Student: A tryptophan sits on a helix of our target, a STAS/SEC14 domain-containing protein from Sphingomonadaceae. How does this nanobody meet it?

Target: MPDCHYALTFRPDLRLMDVAWHRHFTVNDVAAYARACWTEFDRHGFYPGYLLRMDMSRSAIQPQNALAMFRTHFAGFPQARRIAIVTASALARLQVQREMTQSYLQIFDRADTAFAWLTQDVAAVA

Starting nanobody: QVQLVESGGGLVQAGGSLRLSCAASGFTFSSRSMWWYRQAPGKEREWVAAIRRNGGDTWYADSVKGRFTISRDNAKNTVYLQMNSLKPEDTAVYYCNVFLPDPDGIFGPYWGQGTQVTVSA

Predicted starting complex, target first:
Amino acid sequence: MPDCHYALTFRPDLRLMDVAWHRHFTVNDVAAYARACWTEFDRHGFYPGYLLRMDMSRSAIQPQNALAMFRTHFAGFPQARRIAIVTASALARLQVQREMTQSYLQIFDRADTAFAWLTQDVAAVA
Amino acid sequence: QVQLVESGGGLVQAGGSLRLSCAASGFTFSSRSMWWYRQAPGKEREWVAAIRRNGGDTWYADSVKGRFTISRDNAKNTVYLQMNSLKPEDTAVYYCNVFLPDPDGIFGPYWGQGTQVTVSA
Repeated sequence: MPDCHYALTFRPDLRLMDVAWHRHFTVNDVAAYARACWTEFDRHGFYPGYLLRMDMSRSAIQPQNALAMFRTHFAGFPQARRIAIVTASALARLQVQREMTQSYLQIFDRADTAFAWLTQDVAAVA
Repeated sequence: QVQLVESGGGLVQAGGSLRLSCAASGFTFSSRSMWWYRQAPGKEREWVAAIRRNGGDTWYADSVKGRFTISRDNAKNTVYLQMNSLKPEDTAVYYCNVFLPDPDGIFGPYWGQGTQVTVSA
């Protein structure tokens, strides 16, 4: 759905879950987004140790009730090997840093540098 | 009501083998991928293996590749973990897992109670 609050793409060739956020989320938006993530993760044969890009460069910071719902809906979601967040906003950076404390997470100003960092040592997977 | 019941754990010497089972009920077993995790004392729960709903694809953590084999029997609603060439580092509580929607459609993990595997040197 190109008109929704996010775009979600799975690249099995790279083991990449590629996400872009387009707007802030309501509670119902988070529920729909989470359902898509869980369902498509399984459908595409993903498992822990995948790569995650979250491009938040076009979205506003998220309201506190949405953040609470993200925490609830993604509790126990399979763990990525690397997470690249894309945002140039200082406020969005602070929000990410407060909400996501994984040691394998980095924040980038640009999507292309994030992609390069995520895939720096990816070989073709057979 | 979703239930996952692991069995088959025990004490084994290094180099030995064990086969774990997980009996599942309360959901359409054949429509879901199934997963094994483990948790060693003082450590975070870690993923071990996964199997696609039809049994056609399997995946393993690097630490167990070549030694562990996940399988399933959809007629018996059971997933298995064959563990060969066991090492003391494999000592952990082993959990089977499935990701399912709750009644509100919210997906999350469901866990069994676990089965203890202890590998002595």

Tutor: All structures and changes in binding here are computed, not measured, and numbering is sequential along each chain. That tryptophan, Trp38, meets the binder's CDR3 residues Phe99 and Phe107. The binder's framework Trp47 and CDR1 Trp35 rest against the target's Tyr47 and Pro48, while its Ser33 hydrogen-bonds to the target's Asp42.

Student: The first round edits the binder's CDR3 with F107M and G108D. What happens?

Tutor: The variant is expected to be a much weaker binder. Phe107 lies against the target's Arg35 and Trp38, which Gly108 only grazes, and the variant has no reliable pose. Losing the ring or adding charge could be responsible.

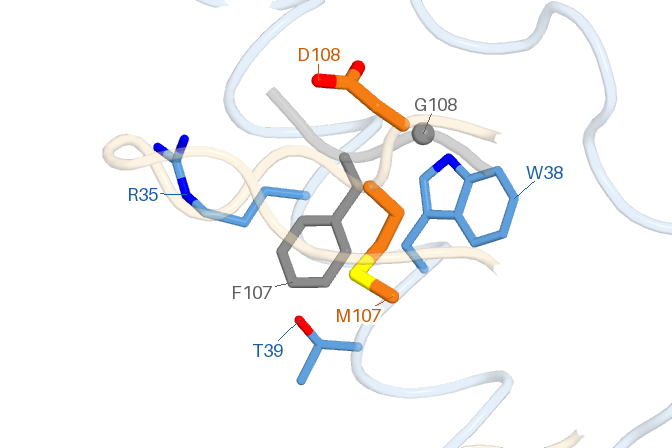
F107M and G108D near the target's Arg35, Trp38 and Thr39, with old side chains gray, new ones orange and target residues blue. In every panel, a dashed line is a polar contact in that particular model; the text counts only contacts that most of the models share.

Student: What about F107Q with P109I?

Tutor: Again, expect a much weaker binder. Besides the ring, this removes CDR3's Pro109, which contacts the target's Gly76. The placement becomes uncertain, and the two effects cannot be separated.

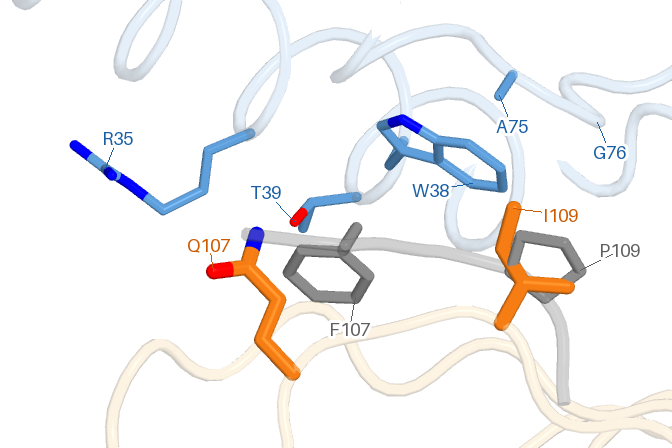
F107Q and P109I, laid onto the earlier pose, near the target's Arg35, Trp38 and Gly76.

Student: And R52K in CDR2 with I106N in CDR3?

Tutor: That pair is expected to make a far weaker binder, with no dependable pose. Arg52 hydrogen-bonds to the backbone of the target's Arg43, and Ile106 touches its His73. Lysine keeps the charge, whereas asparagine gives up hydrophobic surface.

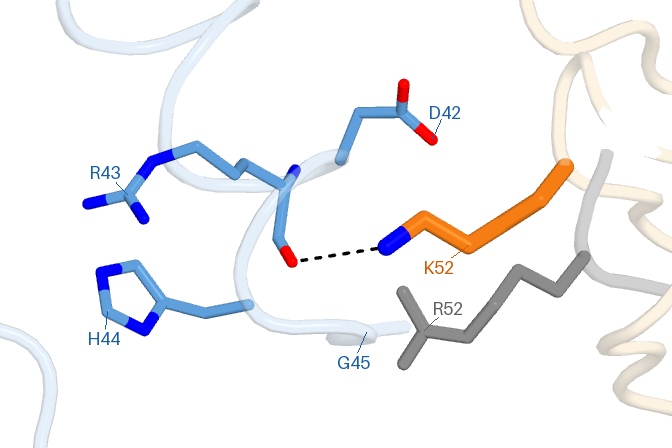
R52K near the target's Asp42, Arg43 and Gly45.

Student: Suppose the only edit is P109F?

Tutor: A much weaker binder is expected. Proline fits against the target's Gly76, but with phenylalanine no clear pose emerges. Proline restricts the backbone, so it may hold CDR3 in shape.

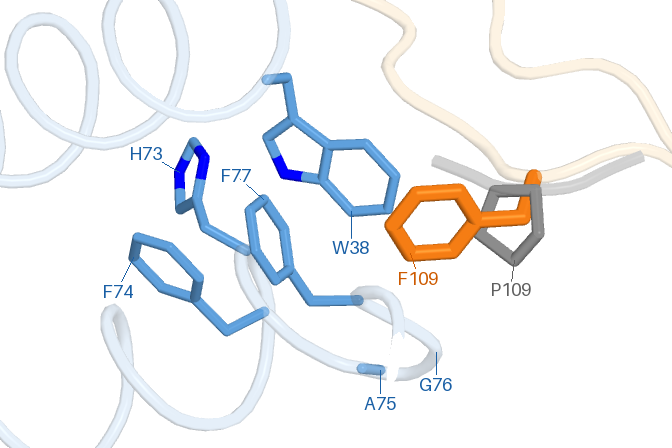
P109F, laid onto the earlier pose, near the target's Trp38, Gly76 and Phe77.

Student: How does F107Y fare?

Tutor: It is expected to be a much stronger binder and becomes the current lead. Tyrosine keeps the contacts with the target's Arg35 and Trp38 and also reaches Thr39. The hydroxyl plausibly extends the ring's fit along this partly polar helix.

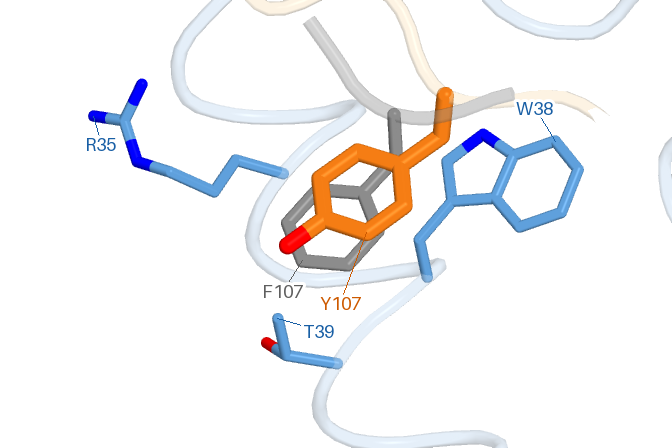
F107Y beside the target's Arg35, Trp38 and Thr39.

Student: With Tyr107 in place, what does F99K do?

Tutor: It gives what is expected to be a weaker binder. Lysine touches the target's Trp38 and Pro78 just as phenylalanine does, so the contacts don't explain it. A charge may be costly beside those nonpolar rings.

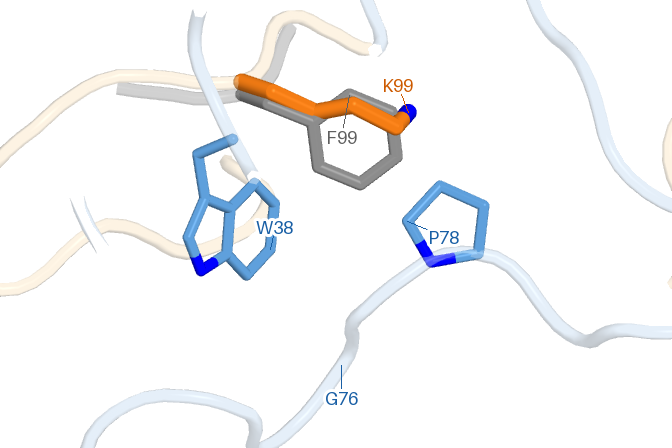
F99K near the target's Trp38, Gly76 and Pro78.

Student: And Y107S?

Tutor: Expect a far weaker binder. Serine keeps a hydroxyl but lacks the ring that spans the target's Arg35, Trp38 and Thr39, and its pose is unreliable.

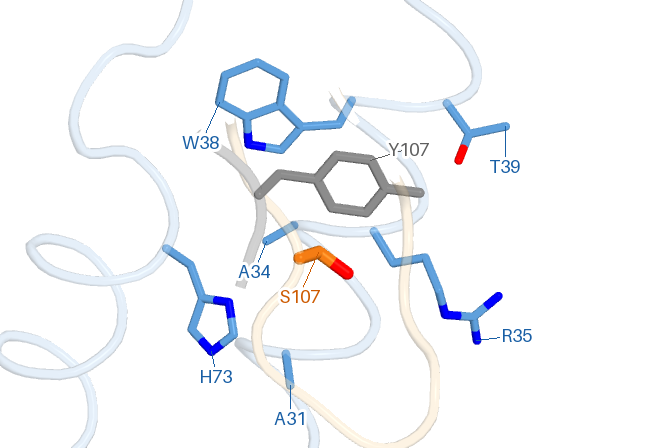
Y107S near the target's Arg35, Trp38 and Thr39.

Student: What comes of F99N?

Tutor: This variant is expected to be a stronger binder, and it takes over as the current lead. Asparagine keeps the target's Trp38 but lets go of Pro78. Elsewhere, the binder's Ser33 adds a backbone hydrogen bond to the target's Asp42, and the binder's Trp35 reaches the target's Phe41. A smaller, neutral side chain may let the surfaces settle closer.

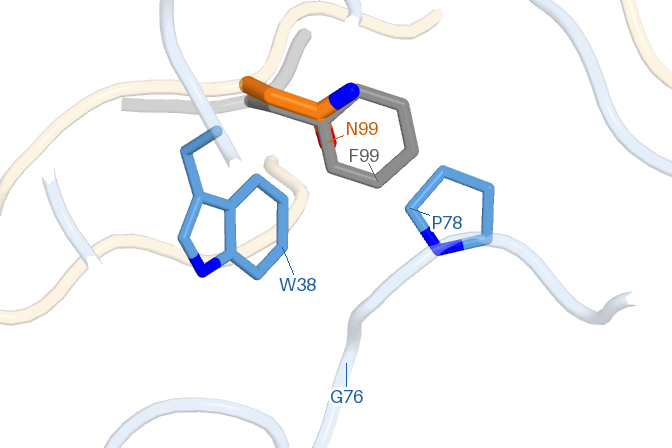
F99N near the target's Trp38, Gly76 and Pro78.

Student: Now Y107N?

Tutor: A much weaker binder is expected, without a trustworthy pose. Like serine, asparagine is probably too small to replace tyrosine's broad contact with the target helix around Trp38.

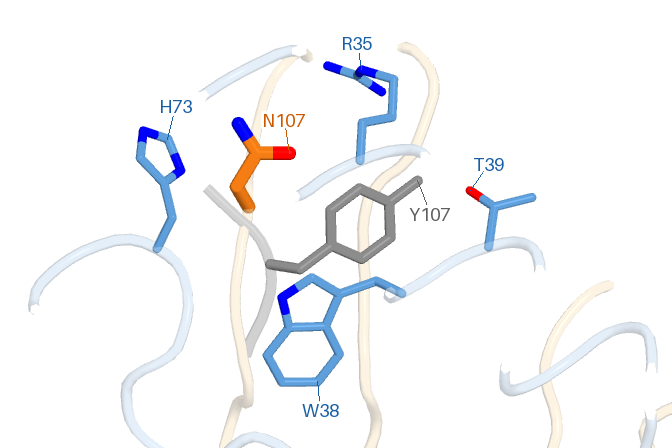
Y107N near the target's Arg35, Trp38 and Thr39.

Student: What about P109A?

Tutor: It too is expected to be a much weaker binder. The contact with the target's Gly76 gives way to an uncertain placement. Since both small alanine and large phenylalanine fare badly, proline's rigidity seems more important than size.

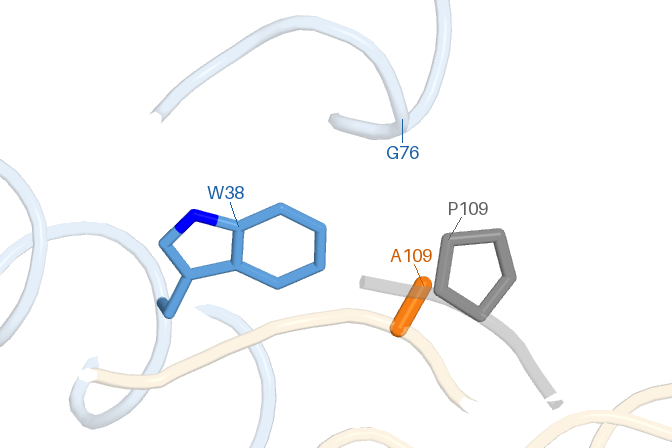
P109A near the target's Trp38 and Gly76.

Student: And R52K with R53K, both in CDR2?

Tutor: Together they are expected to yield a weaker binder. Lys52 retains the hydrogen bond to the target's Arg43 backbone, while Lys53 loses Arg53's faint touch on that residue. Such a small contact change explains little, and neither edit is isolated.

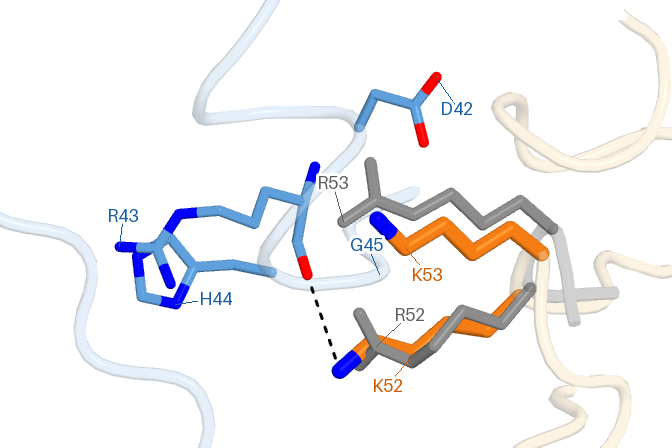
R52K and R53K near the target's Asp42, Arg43 and Gly45.

Student: How does I106L compare with the current lead?

Tutor: It is expected to be a far weaker binder. Leucine meets the target's Thr72 and His73, as isoleucine does in the current lead, but the binder's Tyr107 loses the target's Thr39. Moving the side chain's branch point may shift that neighbouring ring.

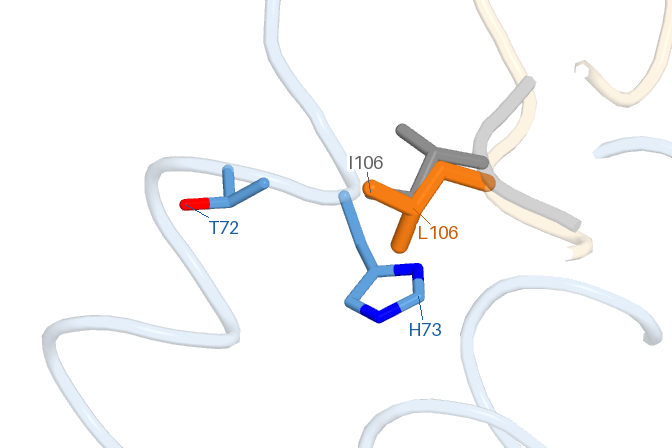
I106L beside the target's Thr72 and His73.

Student: What does N99G do?

Tutor: Expect a much weaker binder, with no convincing pose. Glycine removes the side chain touching the target's Trp38 and may loosen the loop, so smaller is not always better here.

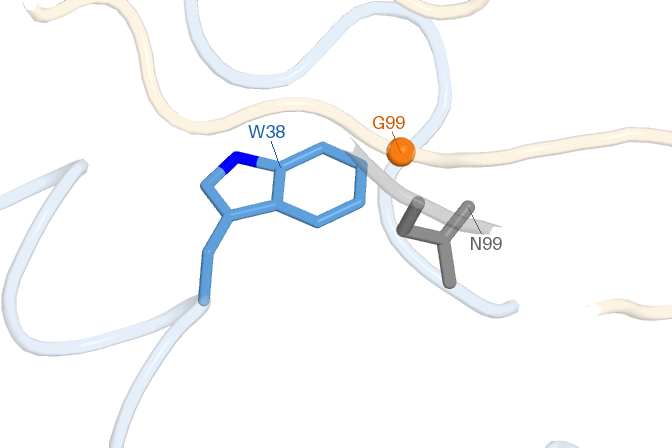
N99G near the target's Trp38.

Student: And G108S?

Tutor: The expectation is a much weaker binder whose position is uncertain. Gly108 only brushes the target's Trp38, so contacts say little. The loop may need glycine's backbone angles, or lack room for a side chain.

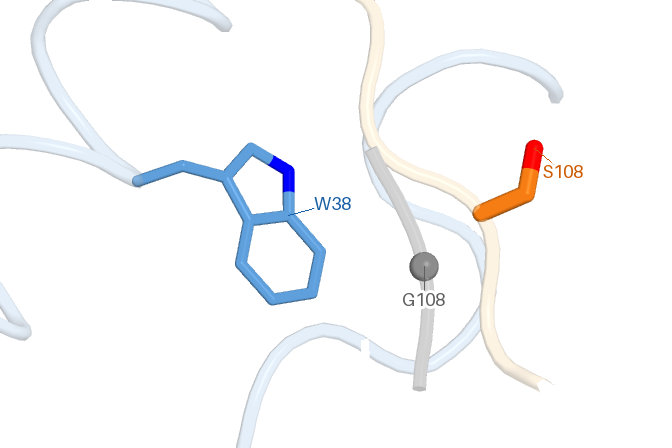
G108S near the target's Trp38.

Student: What about I106E?

Tutor: This is expected to be a much weaker binder. Glutamate puts a charge where isoleucine lies against the target's Thr72 and His73, and no firm pose results. Given leucine's outcome, both shape and hydrophobicity probably matter.

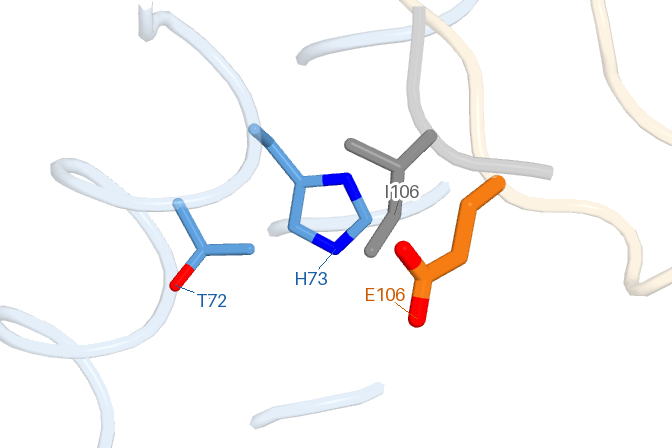
I106E near the target's Thr72 and His73.

Student: And N99L with G105S, both in CDR3?

Tutor: A far weaker binder is expected, again with an unsettled pose. Asn99 contacts the target's Trp38, while Gly105 skims its His73. Leucine might fit poorly or serine might distort the loop, and the pair cannot tell us which.

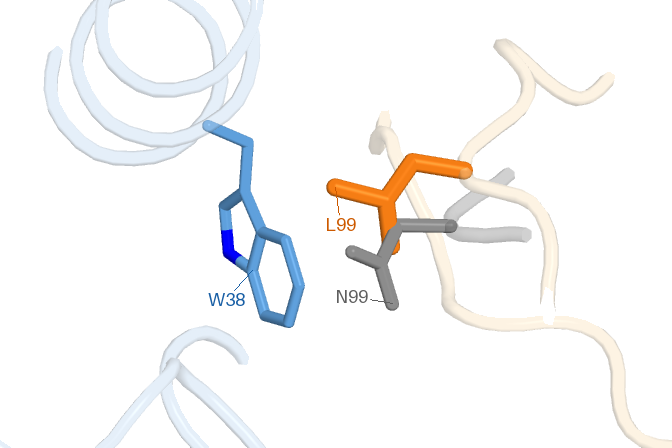
N99L near the target's Trp38.

Student: How about S33T in CDR1 with W59N in CDR2?

Tutor: The result is expected to be a stronger binder and becomes the current lead. Thr33 keeps one hydrogen bond to the target's Asp42 but loses the backbone one. Asn59 keeps the target's Tyr47 and releases Gly45. The binder's Arg52 leaves the target's Arg43 backbone, forms a salt bridge with Asp42, and both rests on Gly45 and hydrogen-bonds to its backbone. The binder's Trp35 loses the target's Phe41. Removing the bulky tryptophan may make room for arginine, though neither edit can be credited alone.

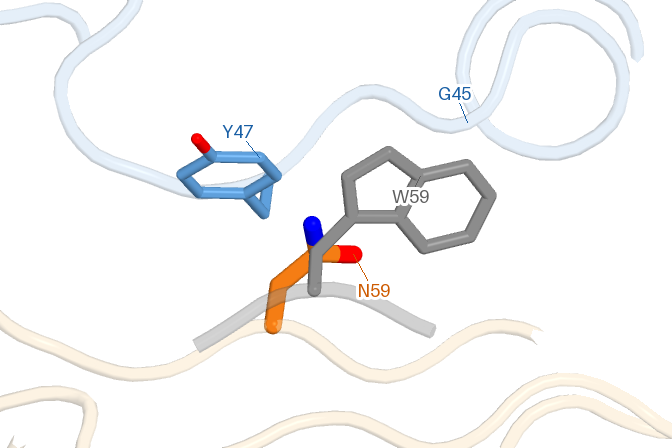
W59N near the target's Gly45 and Tyr47.

Student: Which design is best overall?

Tutor: The one carrying S33T, W59N, F99N and F107Y. It is expected to be a much stronger binder than the start, and its interface is predicted with confidence.

Final nanobody: QVQLVESGGGLVQAGGSLRLSCAASGFTFSSRTMWWYRQAPGKEREWVAAIRRNGGDTNYADSVKGRFTISRDNAKNTVYLQMNSLKPEDTAVYYCNVNLPDPDGIYGPYWGQGTQVTVSA

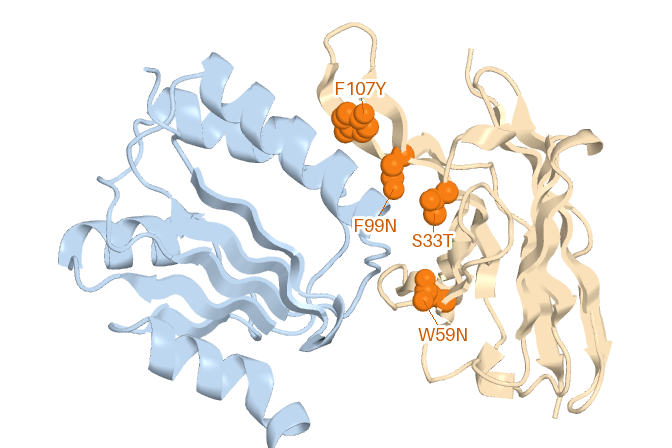
The final complex, with the target pale blue, the binder pale orange and side chains that differ from the start as orange spheres.

Student: So what does this target want from a binder?

Tutor: The predictions favor a tyrosine at binder position 107 against the target's Trp38 and Thr39, with a small, neutral asparagine at 99 also meeting Trp38. They favor keeping the binder's Ile106 against the target's Thr72 and His73, and its Gly108 and Pro109, with the proline on the target's Gly76.

Outside CDR3, the target's Asp42 takes a hydrogen bond from the binder's Thr33 and a salt bridge from its Arg52, which also bonds to the target's Gly45 and Phe46 backbone. The binder's Trp35 and Trp47, never varied, cover the target's Tyr47 and Pro48, and a compact Asn59 also touches Tyr47.

In the binder, the predictions argue against small polar residues at 107, lysine or glycine at 99, and replacing Ile106, Gly108 or Pro109, even with something as similar as leucine for isoleucine.